# Side-chain choices for a minibinder against a bacterial DUF4304 protein

A phenylalanine on a β-strand stands out in this site on a bacterial DUF4304 domain-containing protein. Around it, the target offers a mix of nonpolar and polar strand residues, bordered by loops. The binder is a 63-residue miniprotein with three helices.

Target sequence: MKFKEAVQILGYKLEEKYRDLGFKYKKSDRTLTMHSKNFTYMIAFFSFSGNTNEKIDVDVCYIINRRPYDPSPDADSQVLYHSLWNKGVYLDIANEEKIDTAYTIICKWMDKILIAKLDELCAAE

Starting binder sequence: MLSEEQIMEARHAVLRDYGLLILFKGPQYADSASRTNEEFDRMARAGRDVRPIARRARRELAR

The two are predicted to dock like this:
């Protein structure tokens, strides 16, 4: 299985789980993205070096950015970044069994961190 | 040599800046982001200075 194919399977599983929040998987840029009134919430999937057909490591992070996009020097102060990658712990998505494991981990992370952040930011909208 | 903390901060800056590139400049940056992250990972494992990679990402965002 190739990286793009593996991420697509994972991305659509996450979209199904979080569809009620408005998350959609965008195949063209390999992101799971939701737009609120004033913010874009983007979960991005990046590859690591040394991937094979039998080991496909993925780095998962989220970026929250204010809408509309502000290209000013201060734009970075409106961006929240969090990477699931921590101290070399990578998620393997090389087959469907491993994708299901990664999905479970990402759901725990999303439920614990992202939903709390969404509640905070939605209250400020 | 960079500490583990400095390497981590540089990786976060690269990934953040490529996330912004995807969002604001287009989906073609998704492949560039992955290639850059792979390069970062190889250089970090080799004990090489990864800060030039982070500066490259920032320059592209500013362009």

Every structure and outcome here comes from computational prediction, with nothing measured in an assay. Each mutant is made from the running best and compared with it, and its substitutions carry forward only where stated.

## R58K

What happens when lysine replaces arginine at position 58 in binder helix 3?

Result: Predicted binding is essentially unchanged. R58 forms a salt bridge with target D76, whereas lysine finds no lasting partner, suggesting that this bridge contributes little.

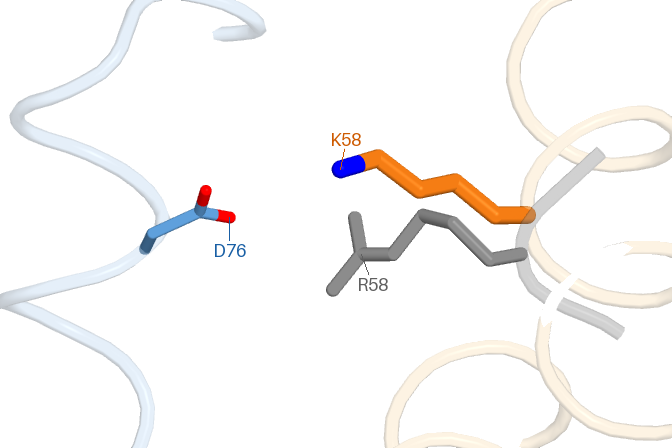
R58K is shown beside target D76, with the old side chain gray, the new one orange and the target blue. The close-ups each come from a single predicted structure, whose polar contacts are dashed; the discussion ignores those that don't recur across predictions.

## G19A

What does adding a methyl group at position 19 in helix 1 do?

Result: The substitution is predicted to boost binding and enters the running best. Glycine only grazes target M42, F46 and I63, while alanine rests against I63. The methyl probably fills a small nonpolar gap and may also steady the helix.

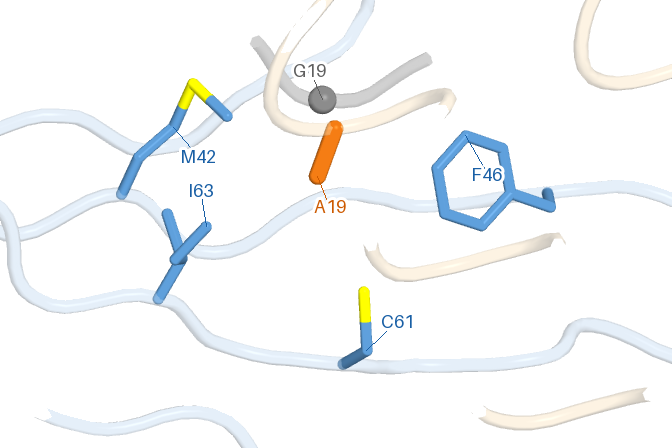
G19A is shown with target M42, F46, C61 and I63.

## L15V

How does a shorter, branched valine fare at position 15 in helix 1?

Result: Modelled binding stays level. Leucine contacts target F46, and valine adds target C61 and Y81, so touching more residues need not bring a gain.

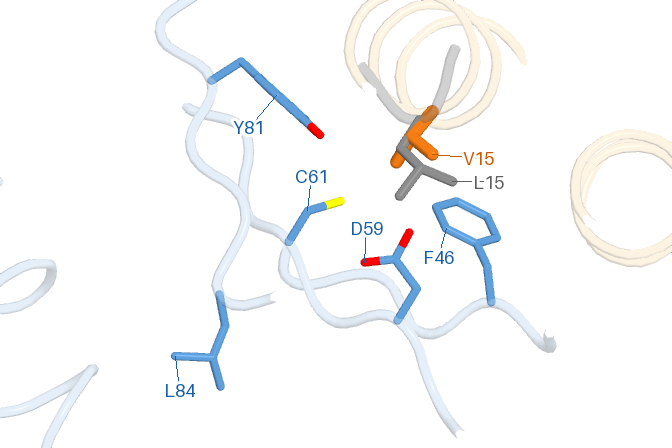
L15V appears among target F46, D59, C61, Y81 and L84.

## A19G/N37Q/A46E

What if glycine returns to helix 1 while helix 2 gains glutamine and glutamate?

Result: This mutant is predicted to diminish binding sharply. Binder position 19 loosens its contact with target I63, and Q37 loses the hydrogen bond that asparagine makes to the backbone of target S47. Binder position 46 stays off the interface. Losing the methyl probably hurts, but the shares cannot be separated.

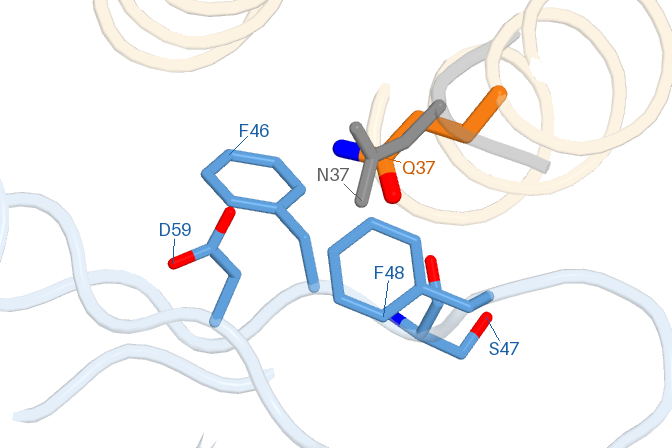
N37Q is drawn with target F46, S47, F48 and D59.

## N37Q/R45F/R58Y

How does the same glutamine fare when aromatic rings replace arginines in helices 2 and 3?

Result: Predicted binding holds steady, although the pose shifts. Q37 trades the backbone bond to target S47 for contact with target F46 and a hydrogen bond to target D59. Binder position 45 remains marginal, and Y58 meets target P73 in place of the salt bridge to target D76. Glutamine thus seems tolerable in this company.

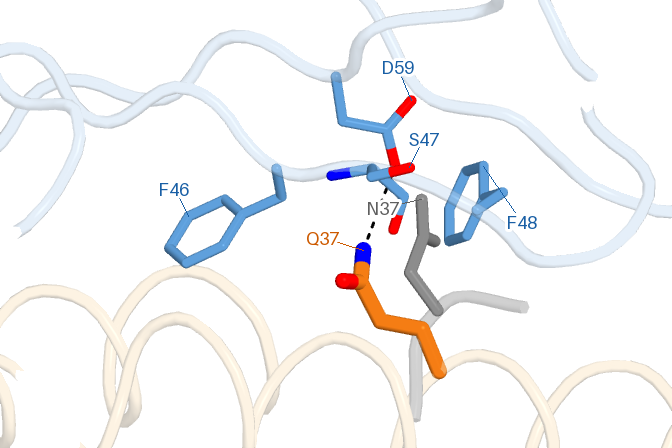
Target F46, S47, F48 and D59 accompany N37Q.

## A62L

What comes of a larger nonpolar side chain near the end of helix 3?

Result: No real change in binding is predicted. Leucine reaches target P73, where alanine has no stable contact, but this patch apparently adds little.

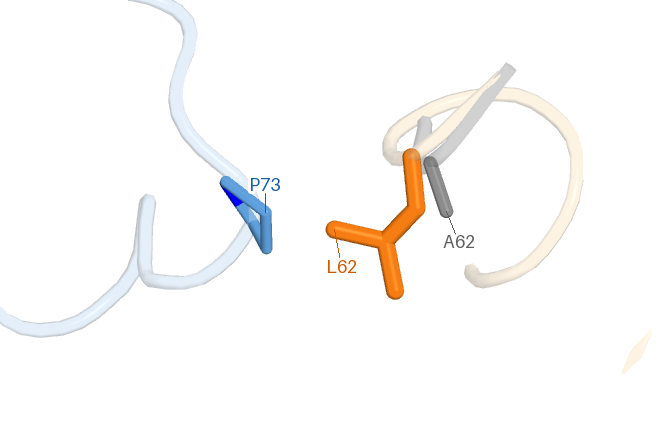
A62L is shown beside target P73.

## M8F/Y18L/S34Q

What follows when helix 1 takes phenylalanine and leucine, and helix 2 takes glutamine?

Result: Together they are predicted to boost binding, and the mutant becomes the running best. Neither M8 nor Y18 engages the target steadily, but F8 lies against target H82 and L18 against target F46, plausibly burying more nonpolar surface. Q34 keeps a hydrogen bond to target S47 and reaches target F3, while losing serine's bond to the S47 backbone.

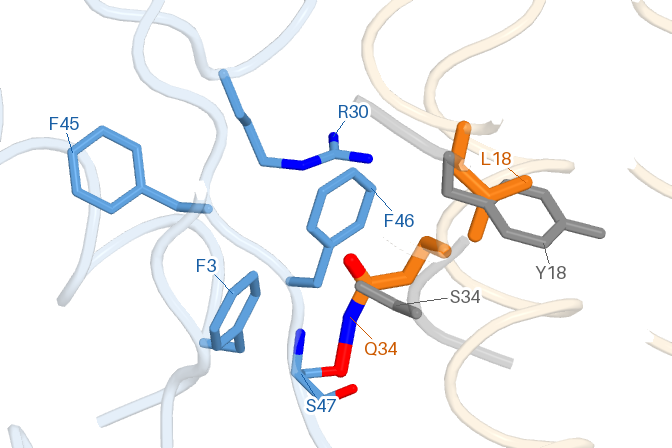
S34Q and Y18L appear with target F3, R30, F45, F46 and S47.

## Q34S

What happens if position 34 in helix 2 alone returns to serine?

Result: A boost in binding is predicted, making this the running best. Serine gives up target F3 but regains the hydrogen bond to the backbone of target S47. Nearby, binder A33 meets target F46 and binder N37 bonds to target D59, suggesting that a short side chain lets the helix seat better. The preceding gain therefore appears to belong to M8F/Y18L as a pair.

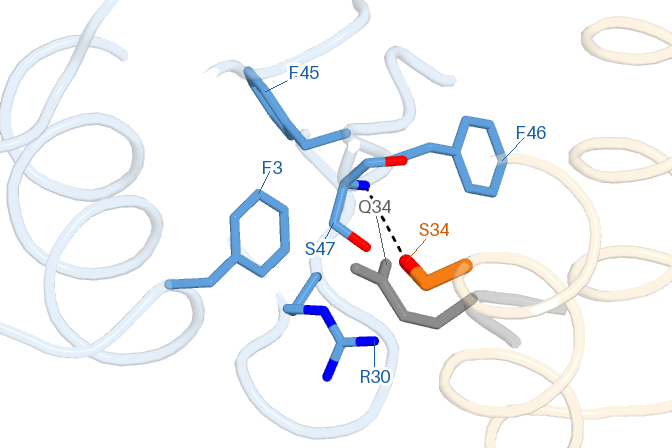
Q34S appears with target F3, R30, F45, F46 and S47.

## L18I/A30D/E38Y

How does isoleucine in helix 1 combine with aspartate and tyrosine in helix 2?

Result: The combination is predicted to diminish binding greatly. In the running best, L18 contacts target F46, A30 sits against target D29, and E38 hydrogen-bonds to target S47. The mutant cannot be placed reliably, so its contacts are unknown. Repulsion between binder D30 and target D29 is one possible cause.

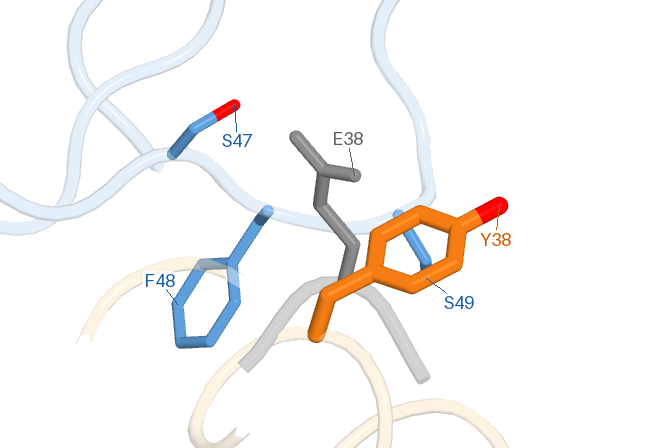
E38Y is drawn with target S47, F48 and S49.

## F24R

What does exchanging a ring for a positive charge at position 24 in helix 1 do?

Result: Binding is expected to stay about the same. Phenylalanine lies along target N65, Y69, D70 and P71, while arginine hydrogen-bonds to target N65 and the backbone of target S72. Polar bonds seem able to stand in for ring packing beside this loop.

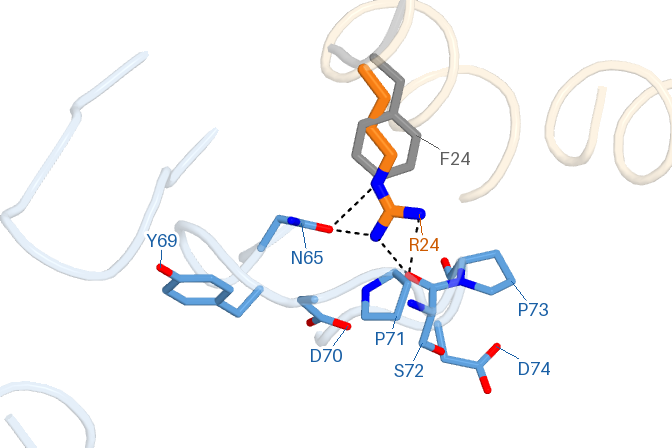
F24R is shown with target N65, Y69, D70, P71, S72, P73 and D74.

## A19S/I22T/K25R

What if helix 1 receives two hydroxyl groups and an arginine?

Result: Predicted binding is strongly diminished. S19 loses alanine's contact with target I63, T22 keeps target D29 but loses target F46, and R25 drops a faint contact with target Y69. Placing polar groups against a nonpolar surface is a likely cost, though no single substitution is isolated.

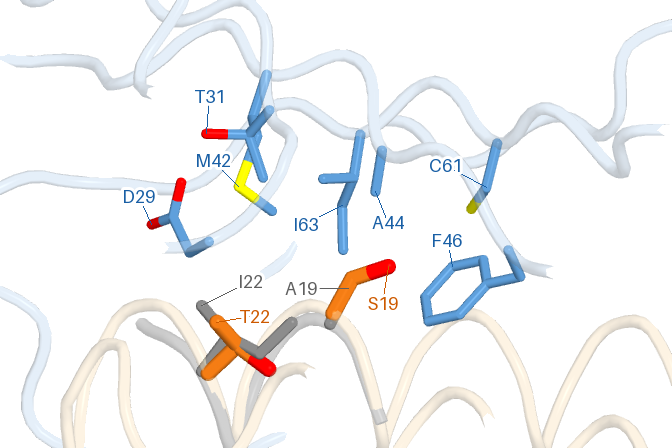
A19S and I22T appear with target D29, T31, M42, A44, F46, C61 and I63.

## N37W

How does tryptophan fare at position 37 in helix 2?

Result: It is predicted to diminish binding severely. Asparagine touches target F46 and hydrogen-bonds to target D59 and the backbone of target S47. Tryptophan spreads over target F46, F48 and L84 without those bonds. The position seems to need a compact polar group more than added surface.

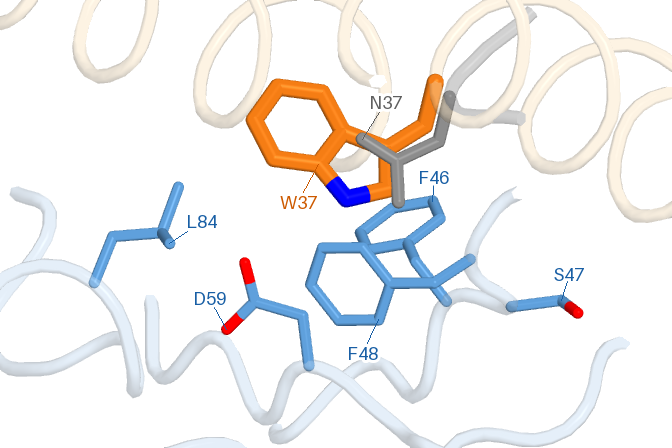
N37W is drawn with target F46, S47, F48, D59 and L84.

## R11V/L23F/D41R

What happens when two helix 1 substitutions accompany a charge reversal in helix 2?

Result: The mutant is predicted to diminish binding steeply. V11 loses arginine's hydrogen bond to target Y81 and meets target W85, while F23 loses leucine's contacts with target I63 and N65. R41 abandons aspartate's hydrogen bonds to target S49 for new partners, including a salt bridge with target D59. The new interactions apparently fail to repay the losses.

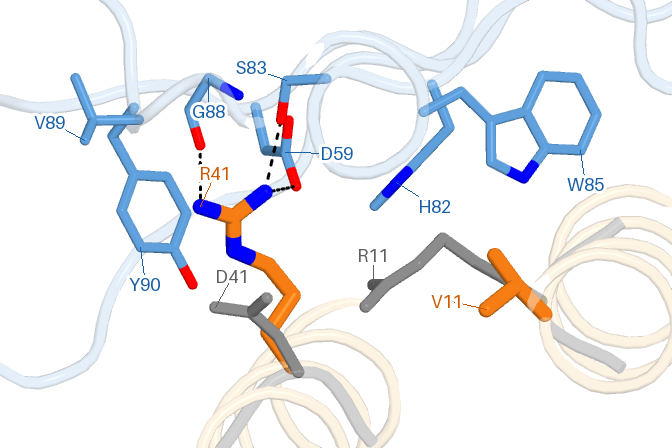
D41R and R11V are shown with target D59, H82, S83, W85, G88, V89 and Y90, with the old binder laid onto the new pose.

## F8R/A19G/E38Q

What is the effect of arginine and glycine in helix 1 with glutamine in helix 2?

Result: These substitutions are predicted to diminish binding. R8 loses the ring's contacts with target Y81 and H82, and G19 only brushes target I63. Q38 preserves glutamate's contacts with target S47, F48 and S49, so the helix 1 substitutions are the likelier causes.

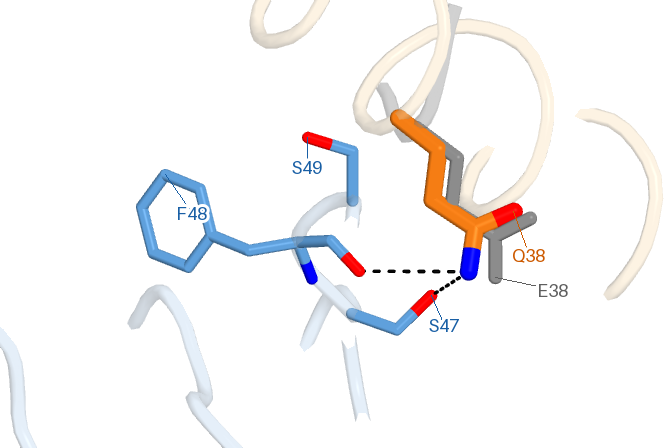
E38Q appears beside target S47, F48 and S49.

## R16Y

What does tyrosine do in place of arginine at position 16 in helix 1?

Result: Modelled binding is greatly diminished. Arginine rests on target S77, whereas tyrosine reaches target I63, V79 and H82 and hydrogen-bonds to target D76. Meanwhile, binder L15, L20 and L23 lose contact with target V79, P73 and I63, respectively. The ring may make room for itself at its neighbours' expense.

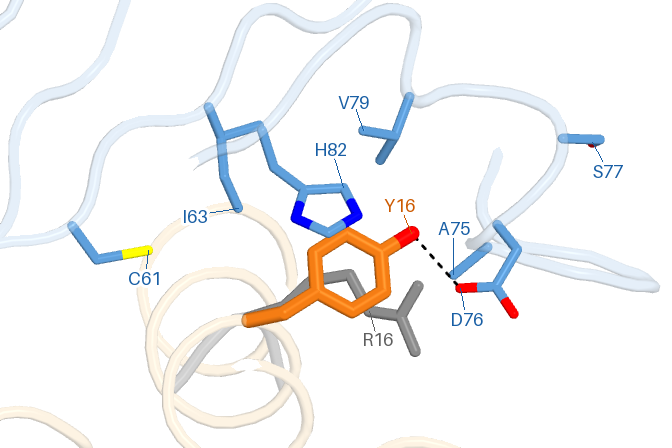
R16Y is shown with target C61, I63, A75, D76, S77, V79 and H82.

## H12S/I22K/A33R

How do serine and lysine in helix 1 fare alongside arginine in helix 2?

Result: They are predicted to diminish binding drastically. Beforehand, H12 hydrogen-bonds to target S77, and I22 and A33 both touch target F46. No dependable pose emerges for the mutant, so a poor fit of long, charged side chains around that ring is only an inference.

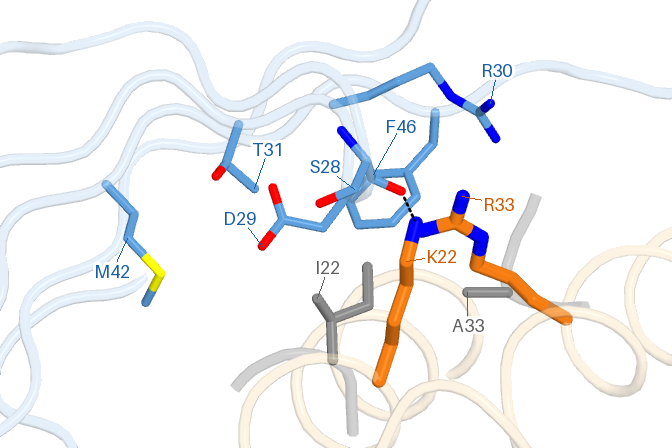
I22K and A33R appear with target S28, D29, R30, T31, M42 and F46.

## I22E

What if position 22 in helix 1 takes a negative charge?

Result: This substitution alone is predicted to diminish binding sharply. Isoleucine lies against target D29 and F46, while the mutant's placement is too uncertain to assign contacts. Glutamate would plausibly repel the aspartate and cover the ring poorly.

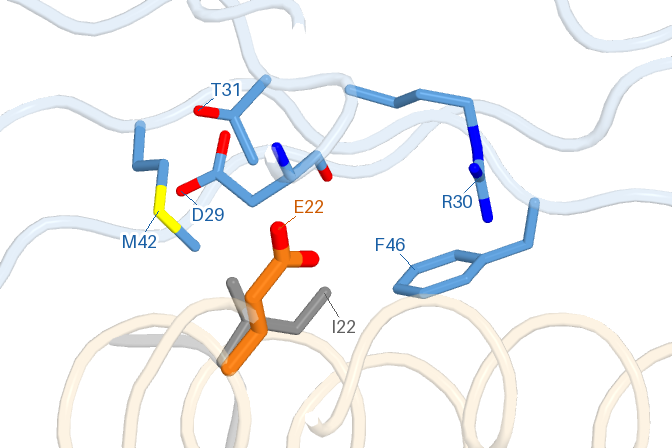
I22E is shown with target D29, R30, T31, M42 and F46, with the mutant laid onto the earlier design's pose.

## A33M

How does a longer nonpolar side chain fare at position 33 in helix 2?

Result: Methionine is predicted to diminish binding greatly. Both side chains contact target F46, but in the mutant binder F8 and R11 lose their packing against target Y81, and binder H12 leaves target V79. The extra bulk may nudge the binder out of position, despite new salt bridges to target D76.

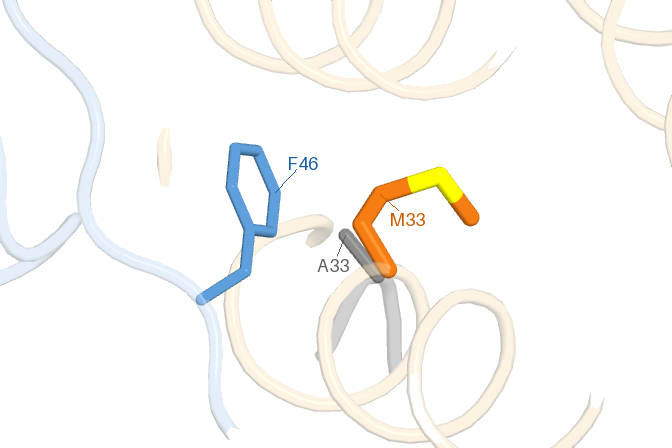
A33M is drawn beside target F46.

## The overall best

The best design is the one reached with Q34S. It differs from the start by M8F/Y18L/G19A, its modelled interface is confident, and it is predicted to bind far better than the start.

Final binder sequence: MLSEEQIFEARHAVLRDLALLILFKGPQYADSASRTNEEFDRMARAGRDVRPIARRARRELAR

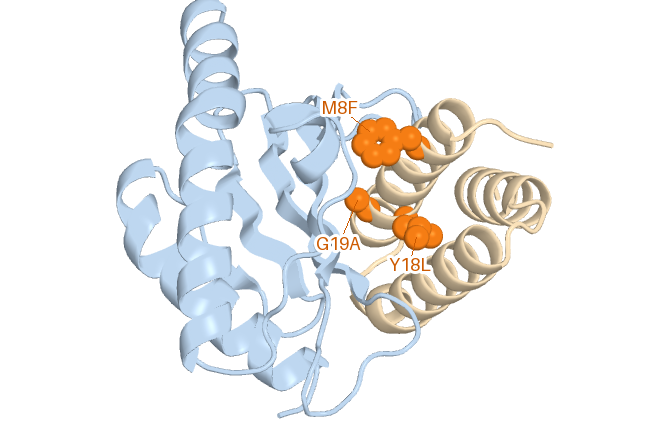
The whole final complex shows the target in pale blue and the binder in pale orange, with side chains that differ from the start as orange spheres.

## What does this target want from a binder?

The predictions favor a close nonpolar fit around target F46 and I63. On the binder, that means leucine or valine at 15, isoleucine at 22, and small alanines at 19 and 33, with L23 continuing the surface. Binder F8 and L18, supported as a pair, meet target Y81 and H82 and target F46, respectively.

Along target S47 to S49, the predictions favor hydrogen-bonding side chains on helix 2: S34, N37, E38 and D41, with the clearest evidence at 34 and 37. Binder positions 24, 58 and 62 tolerate the alternatives tried.

The models disfavor glycine at 19, glutamate at 22 (and probably other polar residues there), extra bulk at 33 or 34, tryptophan at 37 and tyrosine at 16. Added contacts tend to be a poor trade for predicted binding when they displace existing packing or hydrogen bonds.